Q: The target is the HicB-like antitoxin of toxin-antitoxin system domain-containing protein from Methanosphaerula palustris: MRYLNYRILLRKEPESGYTTVTVPMLPGCVTYGETIDDAITMAREAIELSIEDLQEKGEDIPTEEGLLEYILTIEAHA

The starting antibody Fv has a heavy chain (HC) and a light chain (LC), each numbered sequentially: VH: EVQLVESGGGLVQPGGSLRLSCAASGFTLSKNSIHWVRQAPGKGLEWVAVIFSSGSNTAYADSVKGRFTISADTSKNTAYLQMNSLRAEDTAVYYCARNHRAFPGAAAYWGQGTLVTVSS VL: DIQMTQSPSSLSASVGDRVTITCRASQDVRQFLAWYQQKPGKAPKLLIYSGQNLLSGVPSRFSGSGSGTDFTLTISSLQPEDFATYYCQQVFIPPYTFGQGTKVEIK

Here is the predicted structure of the unmutated complex.
């Protein structure tokens, strides 16, 4: 079994209460779930479909090798 | 093979009640959302209700809130739409539908529909 | 509730024409819009989910674009089997409202 890792960004939507998901390395790969756990399940399905589509077309599969993550704190000027 | 079969449609008088069934096969309700969508004769599509995979999270169109209840019986792999206080404007073909594999809001699998006629 | 308005309500076109249908939401729905095709007497068929993602088995002449409030379904070269009614649906915030539909007819 070969494993690929993808970061996902989750956002809880205030109006619906759902959790939306984006996948930075796969920009067209977006979904949501009613809970965080459901959103993760939906994201797995969406990522797998994106990879299947790339393989079918013979395109390179993006990976996160070498990607670094950092959070910057800035002062907002008023 | 994913299949959805609606049943329970028919003729009913205004103010009456009817329960529609959506028998599912080829997937489990516990991991999918089920939608009801209706279409009045010669008209467009109108979304009616959804039940999400947990079975406790539901939503309804404003036109049916308080009158219709969506539910699911996971032991029978069947969803239901209980329709109370029916009105003539509820006359339509009612479709049940299941979500797309990767997206709970988009209906990828549809039944053939069941006709509900509300008439004196 | 989010209202979805399609334009045009109907159109006539010839085989081989490029057809464009627009859908406007009354508020931001991000990328969460679906497109359906429906032929008379049949259940709707999902074409596009999340604004631009083509369902497996749907011909590549169909494409979706847009985000936020303005969305477009394009058929690059209309085929005989594409004469149908097309619906958009916002799938972001319940109730998941449909547009009123666009009927594509033979010229």
């Amino acid at each position: 079994m070969r494993y690929l890792n993808y970061r996902i960004l989750l956002r809880k939507e205030p109006e619906s209460g759902y959790t939306t998901v984006t996948v930075p390395m796969l920009p067209g790969c977006v979904t949501y779930g009613e809970t965080i756990d459901d959103a993760i399940t939906m994201a797995r399905e969406a990522i797998e479909l994106s990879i299947e589509d790339l393989q079918e077309k013979g395109e390179d599969i993006p990976t996160e090798e070498g990607l670094l993550e950092y959070i910057l704190t800035i002062e907002a000027h008023a | 093979e994913v299949q959805l079969v609606e049943s329970g449609g028919g003729l009913v008088q205004p103010g009456g009640s009817l329960r529609l069934s959506c028998a599912a096969s080829g997937f489990t309700l516990s991991k999918n959302s089920i939608h009801w969508v209706r279409q009045a004769p010669g008209k467009g599509l109108e979304w009616v209700a959804v039940i999400f995979s947990s079975g406790s999270n539901t939503a309804y169109a404003d036109s049916v809130k308080g009158r219709f209840t969506i539910s699911a019986d996971t032991s029978k792999n069947t969803a239901y739409l209980q329709m109370n206080s029916l009105r003539a404007e509820d006359t339509a073909v009612y479709y049940c539908a299941r979500n797309h594999r990767a997206f709970p809001g988009a209906a990828a699998y549809w039944g053939q529909g069941t006709l509900v006629t509300v008439s004196s | 509730d989010i209202q979805m308005t399609q334009s045009p309500s109907s159109l006539s076109a010839s085989v081989g024409d490029r057809v464009t249908i627009t859908c406007r939401a009354s508020q931001d729905v991000r990328q969460f819009l679906a497109w359906y095709q429906q032929k008379p007497g049949k259940a709707p068929k999902l074409l596009i989910y999340s604004g631009q993602n083509l369902l497996s088995g749907v011909p590549s002449r169909f494409s979706g674009s847009g985000s936020g409030t303005d969305f477009t379904l394009t058929i690059s070269s209309l085929q005989p089997e594409d004469f149908a009614t097309y619906y958009c649906q916002q799938v972001f915030i319940p109730p998941y409202t449909f547009g009123q539909g666009t009927k594509v007819e033979i010229k």

How does it sit?

A: HC CDR-H3 lies between the target's Thr31–Tyr32 strand and an acidic helix carrying Glu45. CDR-H2 meets target Tyr18 and Glu34, while the LC loops cover the strands and the loop around Glu15. All structures and binding changes here are computed, with no measurement to confirm them.

Q: The first step pairs HC G105R with LC Q52D. Gly105's backbone hydrogen-bonds to target Tyr32, and Gln52 grazes target Gly28. What happens?

A: Predicted affinity falls sharply, and no reliable pose emerges. Arginine may be too bulky where the backbone approaches the target, though neither mutation is isolated.

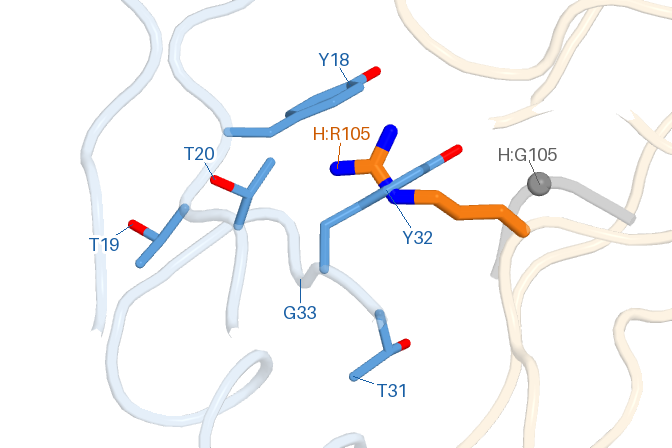
HC G105R overlaid on the earlier pose near target Thr20 and Tyr32, with the old side chain gray, the new orange and the target blue. These views use one predicted model apiece and draw its polar contacts as dashes; the text goes by what most predictions agree on, which may be fewer bonds.

Q: What about HC F52K with HC R101F? Phe52 rests on target Tyr18 and Glu34; Arg101 forms salt bridges with target Glu45, Glu48 and Glu52.

A: Predicted binding is much weaker, with the pose unresolved. Removing a positive charge from beside the acidic helix is a plausible cost.

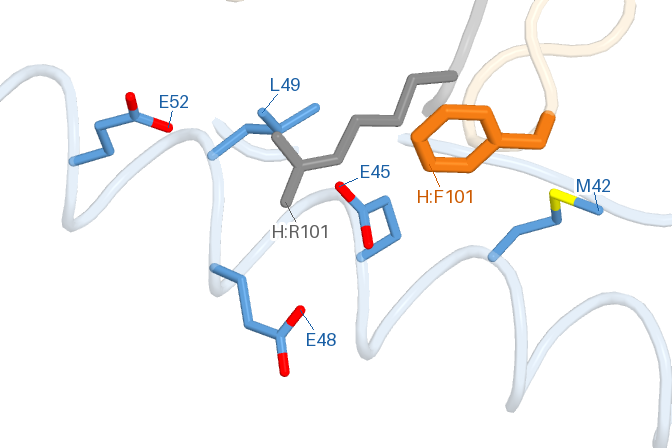
HC R101F with target Glu45, Glu48 and Glu52.

Q: Next come HC S54T and HC P104Y. Ser54 hydrogen-bonds to target Glu34, and Pro104 nestles against target Tyr32 and Met42.

A: The pair ranks far lower and has no dependable pose. Tyrosine may crowd the site and lose the backbone bend that proline imposes.

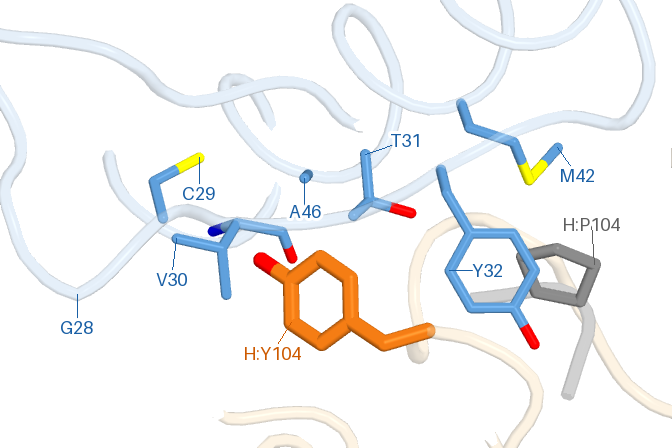
HC P104Y overlaid on the earlier pose near target Tyr32 and Met42.

Q: LC Phe32 covers target Thr20, Val30, Thr31 and Tyr32, and LC Phe92 touches target Glu13. How do F32W and F92I fare?

A: They are computed to be strongly unfavorable, leaving the pose uncertain. Tryptophan may overfill a site that suits phenylalanine.

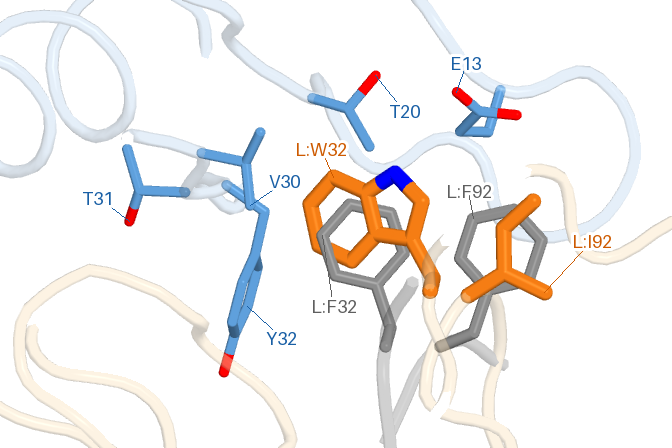
LC F32W and F92I with target Glu13, Thr20, Val30 and Tyr32.

Q: And HC R101N with HC F103R? Arg101 engages the helix glutamates, while Phe103 lies on target Thr31 and Tyr32.

A: Predicted affinity drops steeply, and the binder finds no settled position. Arg101's salt bridges are necessarily lost, but the effect of F103R cannot be separated from that.

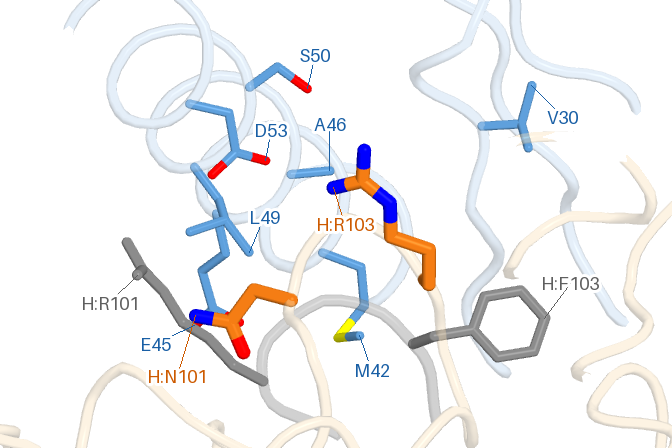
HC R101N and F103R with target Glu45, Leu49 and Asp53.

Q: Suppose HC P104Y accompanies LC Y96R. Pro104 leans on target Tyr32, and Tyr96 hydrogen-bonds to it.

A: This ranks far below the current lead, again without a trustworthy pose. Disturbing Tyr32's surroundings from both chains may be responsible.

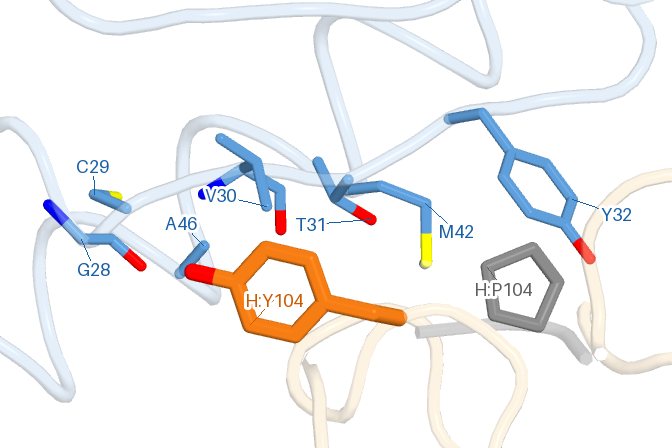
HC P104Y overlaid on the earlier pose near target Thr31 and Tyr32.

Q: What of LC R30Y with LC Y96F? Arg30 forms a salt bridge with target Glu13, close to the like charge of target Arg11; Tyr96 bonds to target Tyr32.

A: Predicted binding is weaker and the pose unclear. Losing the salt bridge and Tyr96's hydroxyl probably outweighs any relief from repulsion.

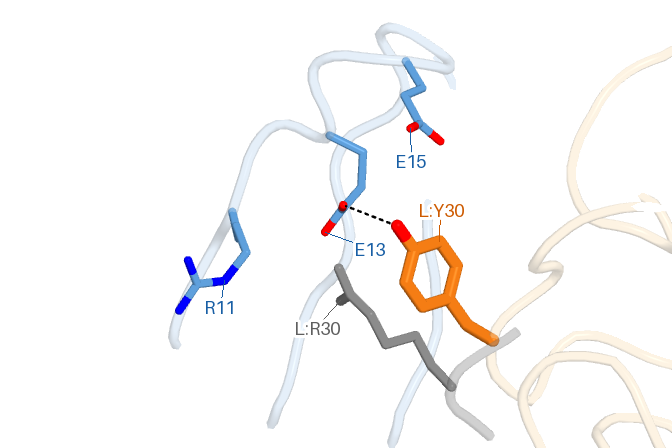
LC R30Y with target Arg11, Glu13 and Glu15.

Q: LC R30P also replaces Glu13's partner, and LC P94I replaces a proline resting on target Tyr18. The result?

A: Predicted affinity falls. Pro30 makes no lasting contact, Ile94 only brushes Tyr18, and LC Gln31 leaves target Val30. The LC loops seem to lose their grip.

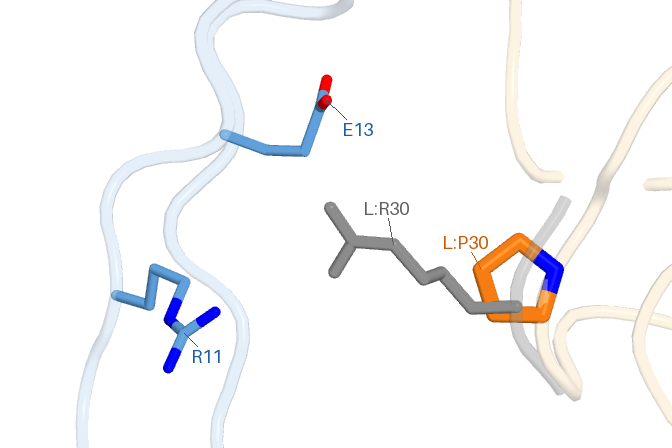
LC R30P with target Arg11 and Glu13.

Q: Now take HC F52L and LC Q27R. Phe52 contacts target Tyr18 and Glu34, whereas Gln27 hardly reaches target Glu15.

A: The step is predicted to impair binding. Arg27 gains a salt bridge with Glu15, but Leu52 keeps only Glu34. The new charge pair apparently fails to repay the lost aromatic packing.

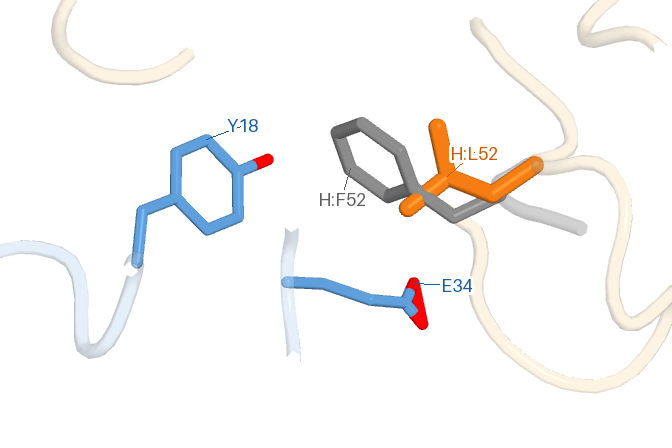
HC F52L with target Tyr18 and Glu34.

Q: How about HC K31N with LC Q31L? Lys31 has no persistent target contact, and Gln31 sits against target Val30.

A: Predicted binding is stronger, and this becomes the current lead. Asn31 stays off the target, while Leu31 keeps the Val30 contact. A nonpolar side chain probably suits valine better, though K31N may contribute.

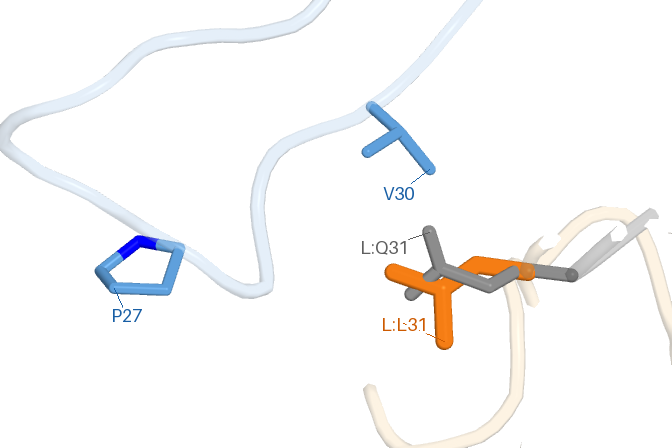
LC Q31L with target Pro27 and Val30.

Q: On that background, what do LC F32Q and LC V91S do? Phe32 spans the target strands, and Val91's backbone hydrogen-bonds to target Tyr32.

A: They rank much lower, with no convincing pose. Polar replacements likely strip nonpolar packing from the center of the interface.

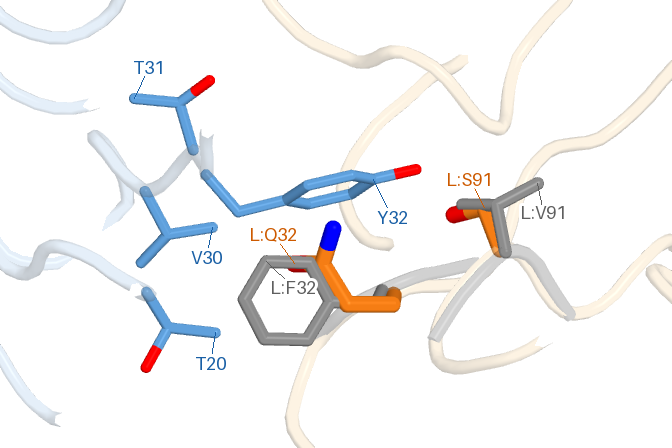
LC F32Q and V91S overlaid on the earlier pose near target Thr20, Val30 and Tyr32.

Q: LC F32Y adds a hydroxyl to that same ring, and LC P94K replaces the proline on target Tyr18. What follows?

A: This is computed to be unfavorable. Lys94 forms a salt bridge with target Glu34, and LC Tyr96 bonds to Tyr18, but the new tyrosine retains only target Thr20 and Tyr32. HC Phe52, LC Leu31 and LC Ile93 also lose contacts, suggesting a poorer overall fit.

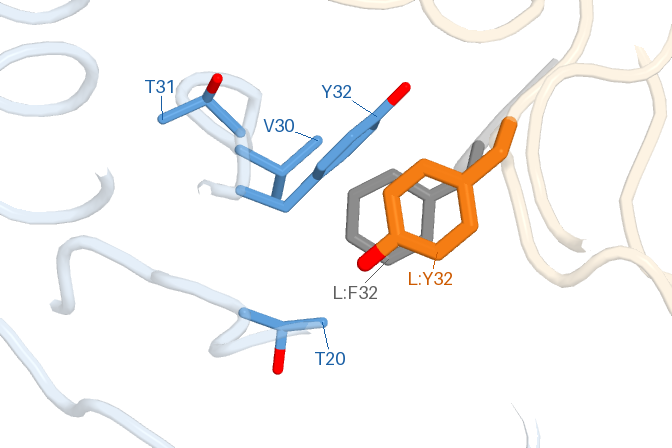
LC F32Y with target Thr20, Val30, Thr31 and Tyr32.

Q: Consider HC F52K with LC N53Q. Phe52 meets target Tyr18 and Glu34; Asn53 hydrogen-bonds to the backbone of target Gly28.

A: Predicted affinity falls. Gln53 preserves the bond, and Lys52 stays on Glu34 and adds a salt bridge with target Asp38. As with leucine, losing Tyr18 may be the cost.

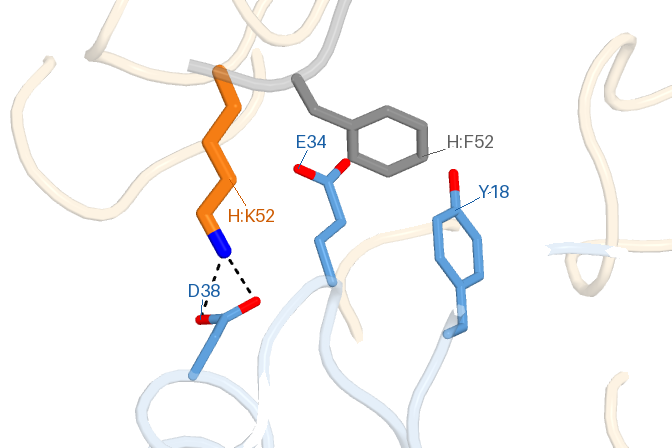
HC F52K with target Tyr18, Glu34 and Asp38.

Q: What if HC F103R comes with LC I93L? Phe103 now lies across target Val30, Thr31 and Tyr32, and Ile93 touches target Glu15.

A: Predicted affinity rises greatly, making this the current lead. Arg103 forms a salt bridge with target Asp53, lies along target Leu49 and hydrogen-bonds to its backbone. Leu93 contacts target Glu15 and Ser16.

Elsewhere, HC His100 gains target Glu45 and Leu49, and HC Asn57 bonds to target Tyr18. HC Phe52 loses its contacts, and HC Arg101 its Glu45 salt bridge. CDR-H3 seems to resettle against the helix. F103R ranked far lower alongside R101N, so keeping Arg101 may matter, although the LC differs too.

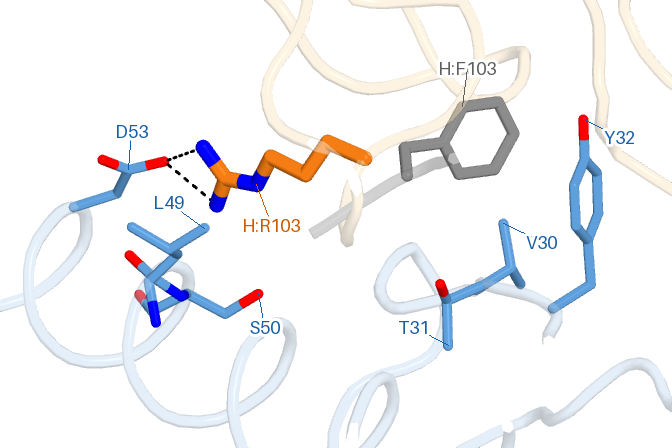
HC F103R with target Tyr32, Leu49 and Asp53.

Q: From there, how do HC H100R and HC G105D fare? His100 rests on target Glu45 and Leu49, and Gly105 no longer holds a stable contact.

A: They are predicted to improve binding and are carried forward. Arg100 forms a salt bridge with Glu45, the likeliest source of the gain, while HC Pro104 loses a contact with target Thr31. Asp105 stays clear of the target, so contacts don't explain its role.

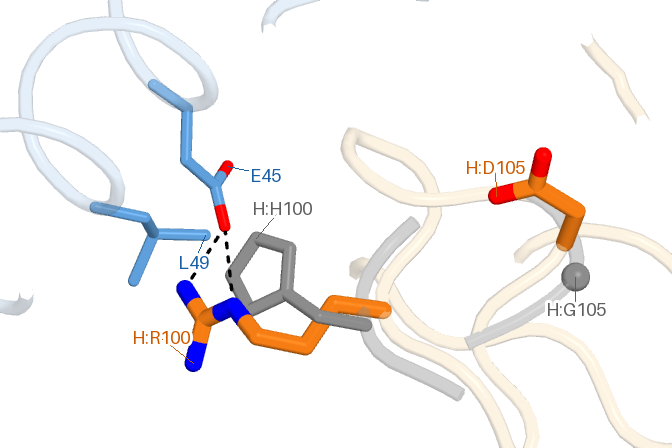
HC H100R and G105D with target Glu45 and Leu49.

Q: In this setting, what about HC P104Y with LC Q52N? Pro104 sits on target Tyr32, and Gln52 on target Gly28.

A: Predicted binding is far weaker, and the pose is undetermined. Tyrosine at 104 has now ranked far lower with three different partners, which points to it without isolating it.

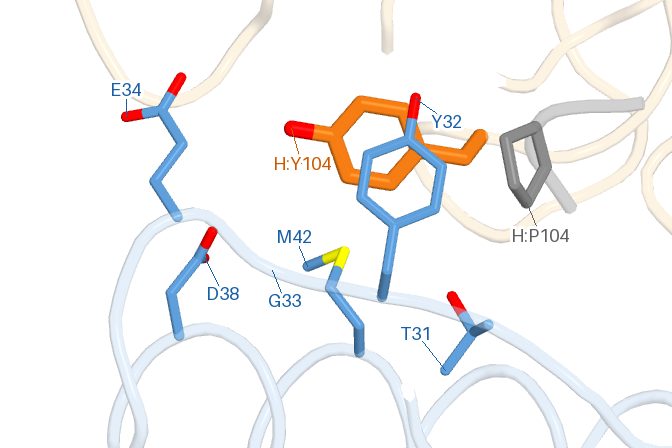
HC P104Y with target Tyr32, Asp38 and Met42.

Q: And HC R100Q with HC P104L? Arg100 pairs with target Glu45, and Pro104 contacts target Tyr32.

A: This ranks far lower, with no credible pose. Glutamine cannot form the salt bridge, and leucine, like tyrosine, lacks the ring that may shape the loop.

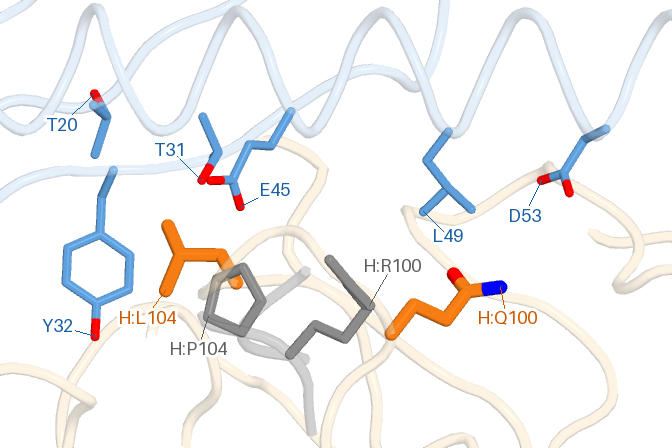
HC P104L and R100Q with target Tyr32 and Glu45.

Q: Which design ranks highest overall?

A: The one carrying HC K31N, H100R, F103R and G105D with LC Q31L and I93L. It ranks far above the start, and its interface is predicted with confidence: VH: EVQLVESGGGLVQPGGSLRLSCAASGFTLSNNSIHWVRQAPGKGLEWVAVIFSSGSNTAYADSVKGRFTISADTSKNTAYLQMNSLRAEDTAVYYCARNRRARPDAAAYWGQGTLVTVSS VL: DIQMTQSPSSLSASVGDRVTITCRASQDVRLFLAWYQQKPGKAPKLLIYSGQNLLSGVPSRFSGSGSGTDFTLTISSLQPEDFATYYCQQVFLPPYTFGQGTKVEIK

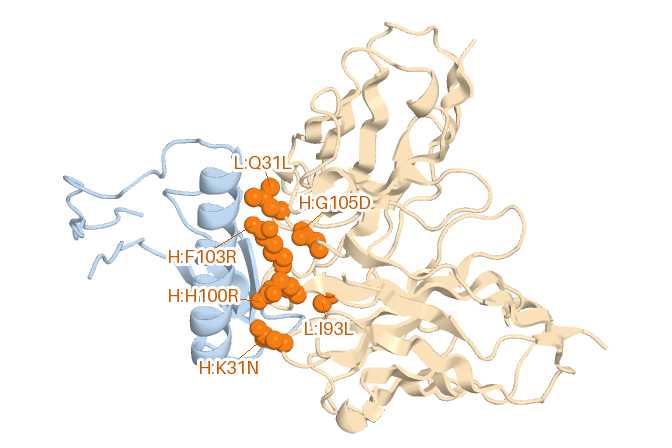
The whole final complex, with the target pale blue, the binder pale orange and side chains that differ from the start as orange spheres.

Q: What does this target want from a binder?

A: The predictions favor positive charge along its acidic helix: HC Arg100 at Glu45, Arg101 now at Asp38, and Arg103 at Asp53. On the strands they favor closely fitting nonpolar side chains, with LC Phe32 and HC Pro104 against target Tyr32, and LC Leu31 on target Val30.

Polar contacts complete the modelled interface. LC Tyr96 and the LC Val91 backbone bond to target Tyr32, LC Arg30 pairs with target Glu13, and HC Asn57 bonds to target Tyr18 and Glu34.

The predictions argue against replacing HC Pro104 or LC Phe32, removing those arginines, or trading packing on target Tyr18 for a peripheral salt bridge. Since every step pairs mutations, these preferences remain inferences.